Q: An arginine stands out from a strand in an otherwise largely uncharged site on acyl-coenzyme A thioesterase 13 from Mycenaceae. The binder facing it is a nanobody, numbered sequentially along its chain rather than by an antibody scheme.

The target sequence is: MHLSPSIAPNIRDAVSNFRGLYGADPIPSGSGFGDAIFARLLVTEASVSQDTDSGRVSGRLVAEIDVEHDMLNGMGNVQGGCTSTLIDIGSTLCFMAAYNGTHVSQSLNVVYHSPATLGDKLRIISTTLSIGTRVITARTEIWNATRHRLAASGVHIKMTPTGGASRL

The starting nanobody is: QVQLQESGGGLVQAGGSLRLSCAASGTISSSNSMGWYRQAPGKQREWVAGILSNGVTLYADFVKGRFTISRDNAKNTVFLQMNSLKPEDTAVYYCNRIPLDDGDDPYPWGKGTQVTVSS

Folding the sequences together gives this model.
Amino acid sequence: MHLSPSIAPNIRDAVSNFRGLYGADPIPSGSGFGDAIFARLLVTEASVSQDTDSGRVSGRLVAEIDVEHDMLNGMGNVQGGCTSTLIDIGSTLCFMAAYNGTHVSQSLNVVYHSPATLGDKLRIISTTLSIGTRVITARTEIWNATRHRLAASGVHIKMTPTGGASRL
Amino acid sequence: QVQLQESGGGLVQAGGSLRLSCAASGTISSSNSMGWYRQAPGKQREWVAGILSNGVTLYADFVKGRFTISRDNAKNTVFLQMNSLKPEDTAVYYCNRIPLDDGDDPYPWGKGTQVTVSS
């Protein structure tokens, strides 16, 4: 993952710690699911704002990636699971810009609007909808920037883990 | 229940500096984001600066470049360093947690600390 130098330094630091969320002894970097795709991701915008009336915090993050062979299904289109992974990653990075927490995925709802093919540039635009101590929600849109079409949209709901007294 | 106590206000001349402190009784979760607010006579309370749980700092446009928010989690304390003060900065200053969407009300407001900037 690459971060634009135009992003505020403290936001770059918050977002760049994405792999650190998995603890001190994760699997080796580059060997996990989607790591080759994540390595090519360029975060072009990341910002946090606070509403002047309510004080409410919201985050926005924009990432880009070119479609390559490892993203395709057998028909030469971006695989639906890959699209869903990009929404998961983009929304999670967006949360990290605005919040430090241990939330895990509870729900990921995705709508596939149009295909993308080899060489297309995708823009992954995430905004927080709700930031709570128990539940965080973000919306992500994936635009085919090459063809000026909406490729997919989704909502990612993350929650604090529950496990009774021990928080299993 | 968390109680908040603001201090460090006073009378200063325009161009002067003050450092505000916000001490919390009880434990503030490290996941809480904290902010400074101000209220001038006859006006609504307005947000001034915020420090998020991930360390990100935010500032209202009117204070850009003049104020710096910081926190000491070990002491449950939030600070506002105010430089290049203007008469328009005259207000009572308050701290509180930044509201979250899943329903927590602000902590009970403290009495605030008066900042008065003379021309």

How do the two meet?

A: Every structure and binding outcome here is computed, and nothing is measured. The nanobody's CDR2 lies against target helix residues, including I11 and A97, and the loop at target Y99 and N100. Framework W47 touches target Q50. CDR3 runs past that arginine, target R56, and along target S130 to T133. Each design adds mutations to the parent, meaning the best nanobody so far.

Q: Is S31Y with N54Y bad news for binding?

A: Yes, binding is predicted to weaken, and no reliable pose emerges. In the parent, CDR1's S31 only grazes the target, while CDR2's N54 hydrogen-bonds to the backbone of target M96 and A97. A bulky tyrosine may not fit where that small amide sits, though either mutation could be responsible.

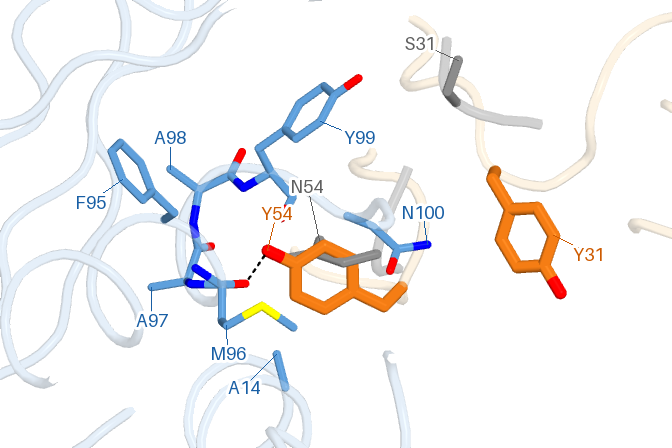
N54Y and S31Y near target M96, A97, Y99 and N100, with old side chains gray, new ones orange and target residues blue. The close-ups each come from a single predicted structure, whose polar contacts are dashed; a bond that most other predictions lack is treated as absent in the text.

Q: Would the G50N and L58F design bind better or worse than the parent?

A: Worse, by prediction, and its placement is uncertain. In CDR2, G50 has no lasting target contact and L58 rests against target V48. Both mutations add bulk, so crowding beside this strand is a plausible cause.

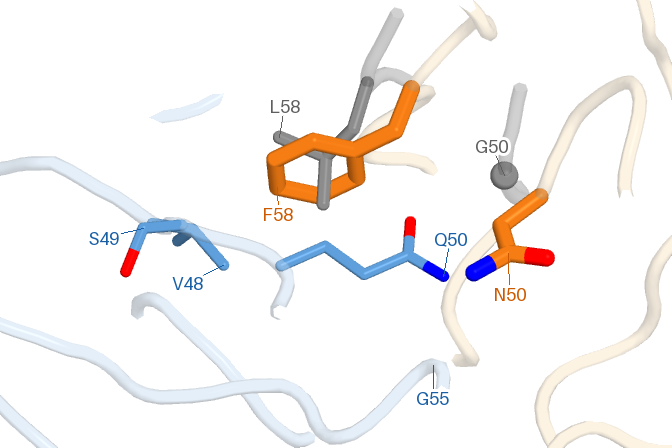
L58F and G50N near target V48, S49 and Q50.

Q: What's the verdict on D104T?

A: Favourable: predicted binding improves, and this becomes the parent. CDR3's D104 has no steady contact, and the threonine only brushes target T133. Binder P99 gains contact with target S54, while binder L100 leaves target I131 and binder D102 loses a hydrogen bond to target R134. These shifts don't clearly explain the gain, though shedding a charge may help an acidic loop settle.

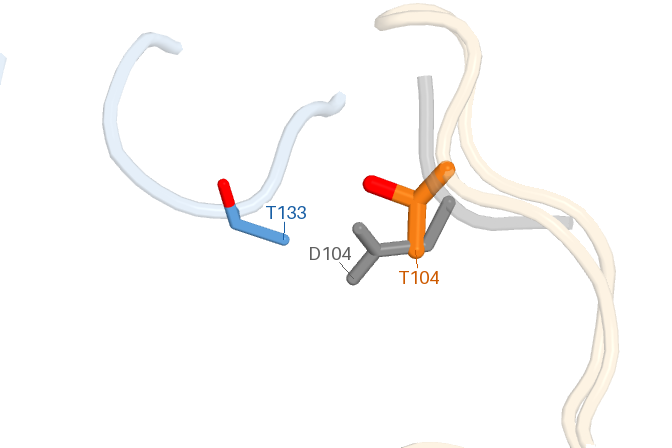
D104T beside target T133.

Q: Verdict on S53V?

A: Detrimental in the prediction. CDR2's S53 hydrogen-bonds to the backbone of target N100, whereas valine, lacking a hydroxyl, just leans against that residue. In this parent, the new packing apparently doesn't repay the lost bond.

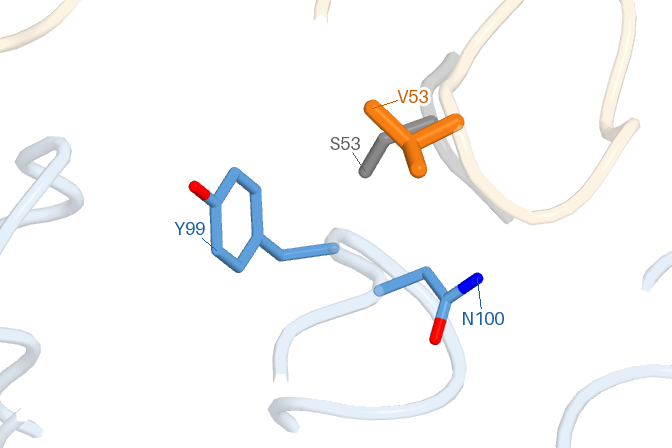
S53V beside target Y99 and N100.

Q: Is V56I with P99M a gain or a loss?

A: Seemingly a loss of predicted binding. In CDR2, isoleucine touches target N10 and I11 just as valine does. In CDR3, methionine keeps proline's contact with target S54 and adds G55, while binder N54 slips off target A14. Losing proline's rigidity might cost more than the extra contact brings, but the two mutations can't be separated.

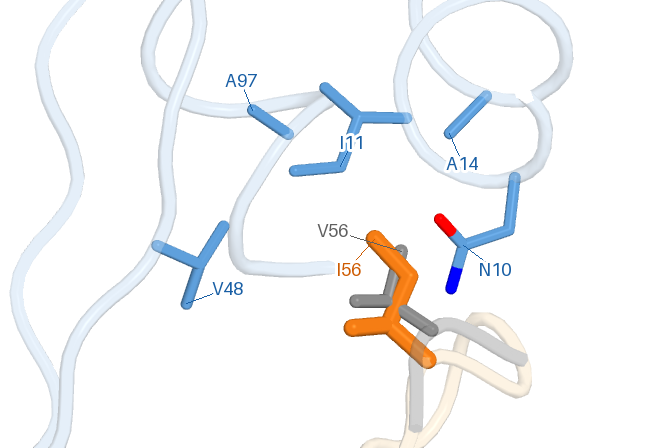
V56I near target N10, I11 and A14.

Q: Would the S31Q and I98V design bind less well than the parent?

A: No, it is expected to bind about as well, so the parent stays. Glutamine, like serine, only skims the loop around target Y99 and N100. CDR3's I98 lightly touches target G55 to V57, and the smaller valine settles against V57. Both look like modest changes at loosely engaged positions.

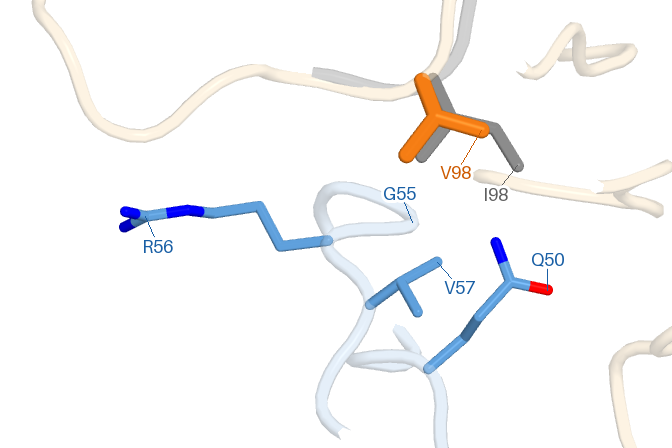
I98V near target G55, R56 and V57.

Q: Is S31N with T57G bad news?

A: No, neither good nor bad by prediction, and neither mutation is kept. Asparagine engages more than serine does, lying against target Y99 and T133 and hydrogen-bonding to the backbone of target G132. Glycine, like CDR2's T57, hardly reaches target N10. The new contacts may be worth little, or a more flexible CDR2 may cancel their benefit.

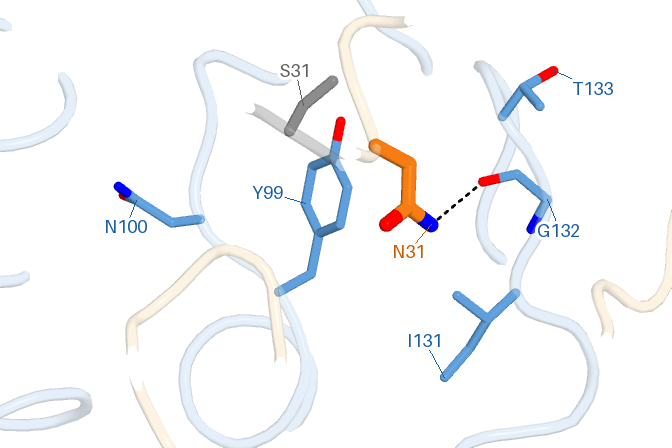
S31N near target Y99, G132 and T133.

Q: Would D101E bind better or worse than the parent?

A: Worse, according to the model. CDR3's D101 forms a salt bridge with target R56, pairs backbone to backbone with target I131 and also hydrogen-bonds to that backbone through its side chain. Glutamate keeps the bridge and the pairing but loses the side-chain bond. Its extra methylene probably carries the carboxylate too far, suggesting that length matters as well as charge.

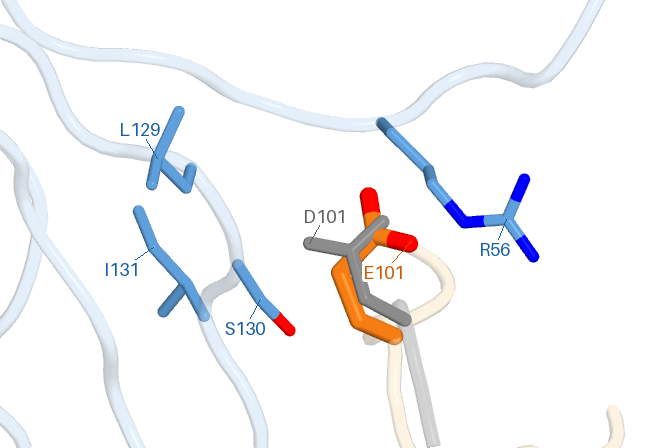
D101E near target R56, S130 and I131.

Q: What's the verdict on L58V with P106T?

A: Favourable, with stronger predicted binding, and both mutations pass into the new parent. Valine keeps leucine's contact with target V48 and adds Q50, while binder T57 and W47 gain hydrogen bonds to target N10 and T52, respectively. CDR3 position 106 has no steady contact either way. A shorter side chain may let CDR2 sit closer, but this design alone can't assign the credit.

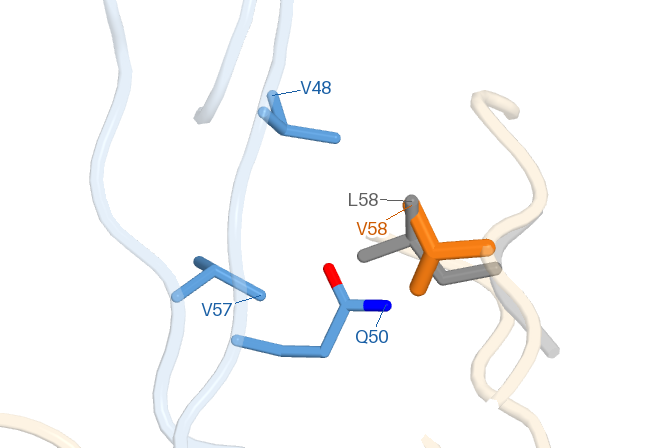
L58V near target V48, Q50 and V57.

Q: Verdict on I98T with D101Y?

A: Strongly detrimental in the prediction, with no trustworthy pose. The parent's I98 rests on target G55, and threonine makes that position more polar. Tyrosine removes the charge that pairs D101 with target R56, which seems the likelier cause, although it isn't isolated.

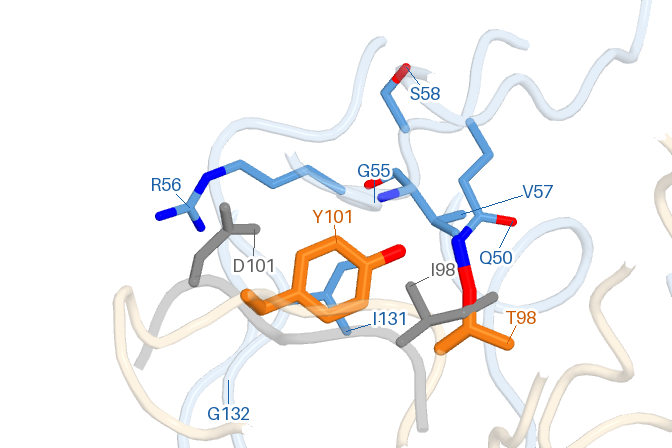
D101Y and I98T near target G55, R56, V57 and I131.

Q: Is L52F with D101T a gain or a loss?

A: Seemingly a large loss, as the model finds no convincing arrangement. CDR2's L52 fits against target V48, V57 and A98, a hydrophobic patch that phenylalanine could overfill. Threonine is close to aspartate in size but cannot form a salt bridge with target R56. Either could do the damage.

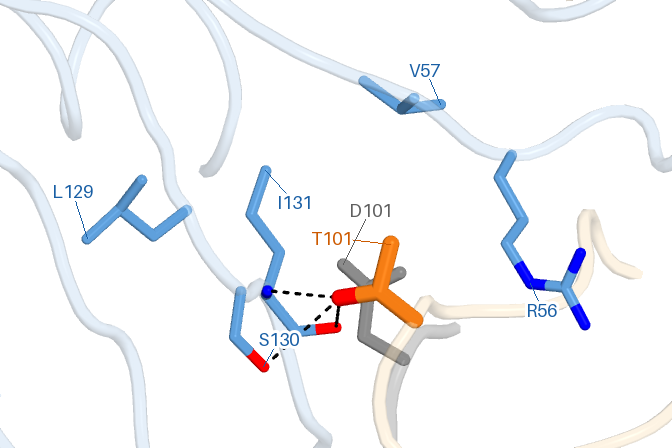
D101T near target R56, S130 and I131.

Q: Would the Y59I and I98L design bind less well than the parent?

A: Yes, less well, by prediction. CDR2's Y59 hydrogen-bonds through its backbone to target Q50, which isoleucine merely grazes. Leucine sits more loosely against target G55 than I98 does, and binder T57 and L100 lose their hydrogen bonds to target N10 and R56. The interface seems to shift, with no single clear cause.

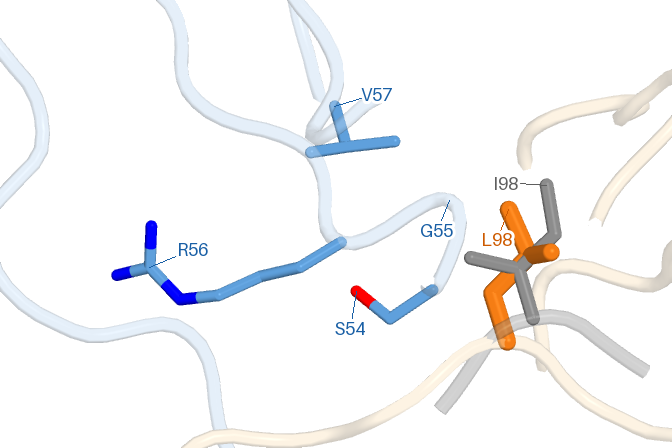
I98L near target G55, R56 and V57.

Q: Is I98L with D101L bad news?

A: Yes, very bad news for predicted binding, and the pose is unresolved. Besides altering the contact with target G55, this design puts a hydrocarbon where a carboxylate meets target R56 and the I131 backbone. The previous design holds a pose with I98L, so suspicion falls mainly on D101L.

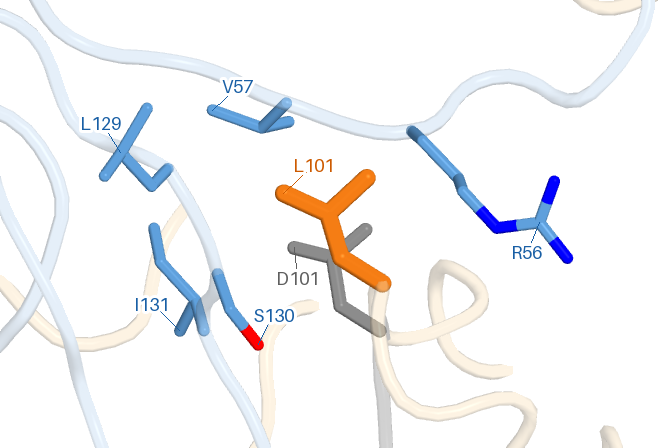
D101L near target R56, S130 and I131.

Q: Would L100P bind better or worse than the parent?

A: Worse, in the model. CDR3's L100 lies against target Y99, I131 and G132, and its backbone hydrogen-bonds to target R56. Proline touches only target G132 and T133, and the bond disappears. Its ring restricts the backbone and has less reach than leucine, which probably accounts for both changes.

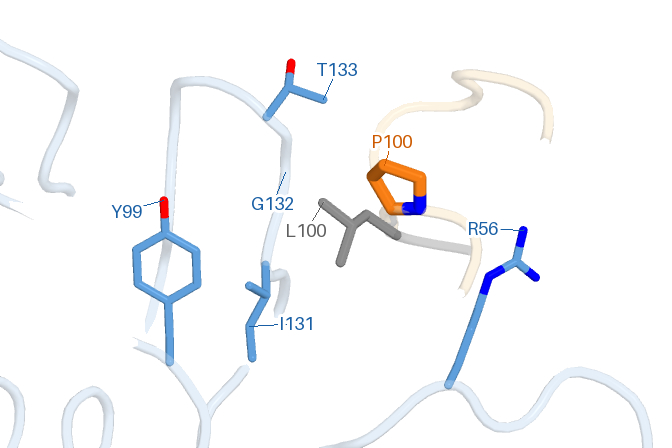
L100P near target R56, Y99, I131, G132 and T133.

Q: What's the verdict on L100S with D102E?

A: Very unfavourable, with much weaker predicted binding and no dependable pose. Serine gives up leucine's hydrophobic surface. CDR3's D102 hydrogen-bonds to both the side chain and backbone of target T133, and a longer glutamate may overshoot them. Their separate shares are unknown.

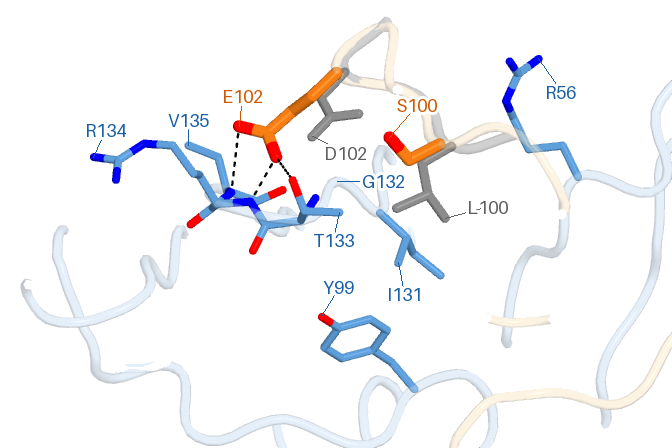
D102E and L100S near target Y99, I131, G132 and T133.

Q: Verdict on N54M with D102Y?

A: Severely detrimental by prediction, and the nanobody can't be placed with confidence. Methionine cannot reproduce the hydrogen bonds from binder N54 to target M96 and A97, and tyrosine replaces the compact carboxylate at target T133. Polar anchors in both CDR2 and CDR3 probably go at once.

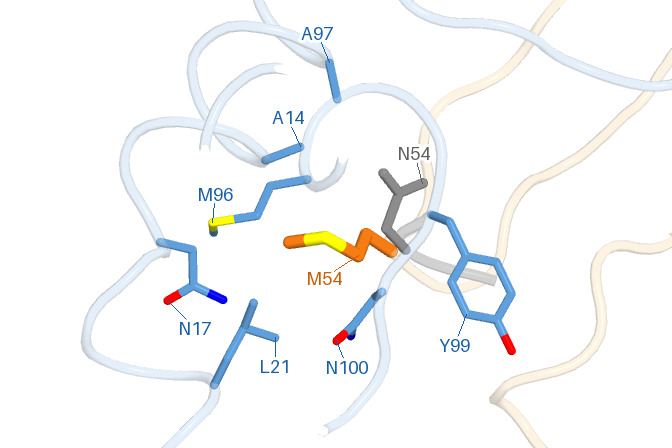
N54M near target M96, A97, Y99 and N100.

Q: Is S53V with Y59P a gain or a loss?

A: Seemingly a gain in predicted binding, so both mutations join the parent. Valine trades serine's hydrogen bond for packing against target Y99 and N100. Proline gives up the bond to target Q50 and makes no lasting contact. Meanwhile, binder N54 gains hydrogen bonds to the backbone of target Y99, and binder V58 reaches target S49. Since S53V alone fares worse in an earlier parent, proline or the intervening mutations may seat CDR2 in a way that suits valine.

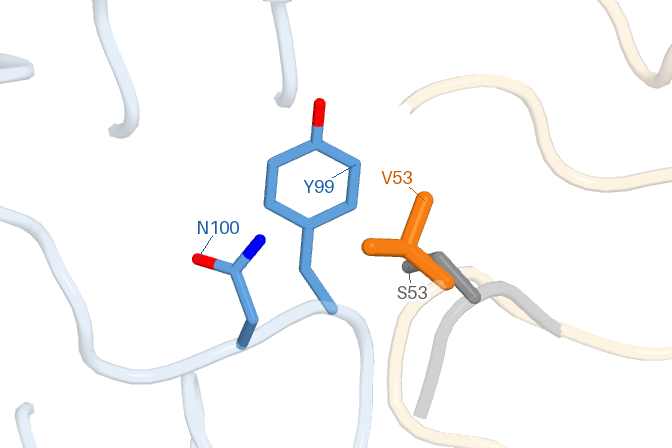
S53V alongside target Y99 and N100.

Q: Would V58L bind less well than the parent?

A: Yes, far less well in the prediction. Valine lies against target V48 and S49, whereas leucine keeps V48 but swaps S49 for V57. Binder I98 loses its own contact with target V57, and binder P99 moves from target G55 to R56. The longer side chain may be nudging CDR3 aside. This lone reversal supports a real contribution from valine, at least in this parent.

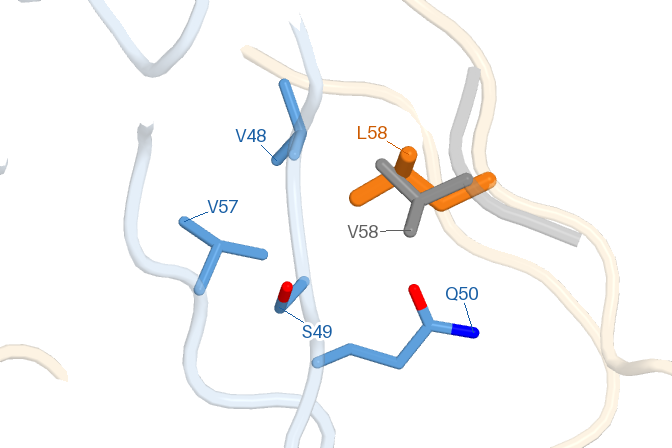
V58L near target V48, S49, Q50 and V57.

Q: Which design is best overall?

A: It is the one carrying S53V, L58V, Y59P, D104T and P106T. It is predicted to bind far better than the starting nanobody, though the modelled interface is only moderately confident.

Its sequence is: QVQLQESGGGLVQAGGSLRLSCAASGTISSSNSMGWYRQAPGKQREWVAGILVNGVTVPADFVKGRFTISRDNAKNTVFLQMNSLKPEDTAVYYCNRIPLDDGTDTYPWGKGTQVTVSS

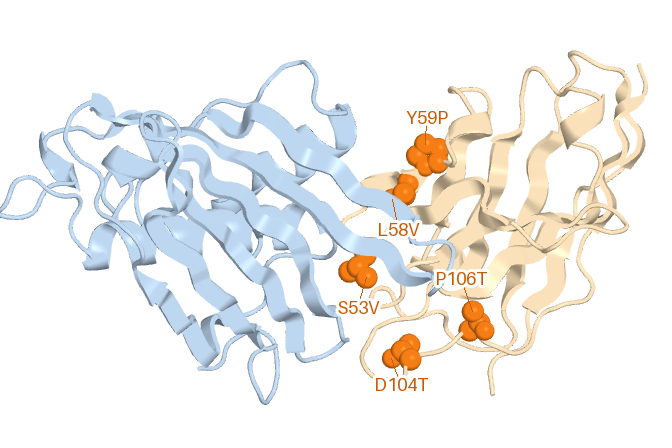
The whole final complex, with the target pale blue, the binder pale orange and side chains that differ from the start as orange spheres.

Q: What does this target want from a binder?

A: The predictions favor short polar side chains that reach its exposed backbone. The clearest case is aspartate at binder position 101, meeting target R56 and I131, where even glutamate falls short. Asparagine at 54, for target M96, A97 and Y99, and aspartate at 102, for target T133, also look worth keeping, though their replacements come only in pairs.

Around these anchors, the predictions favor modest hydrophobic side chains: valine at binder 58 against target V48 and S49, leucine at 52 against target V57 and A98, and leucine at 100 along target I131 to T133. Threonine is preferred to aspartate at binder 104, while valine at 53 succeeds only alongside proline at 59 in the later parent. They argue against leucine at 58, proline at 100, losing the charge at 101, and introducing aromatic rings at the close CDR2 and CDR3 contacts, although each of those rings arrives with a second mutation.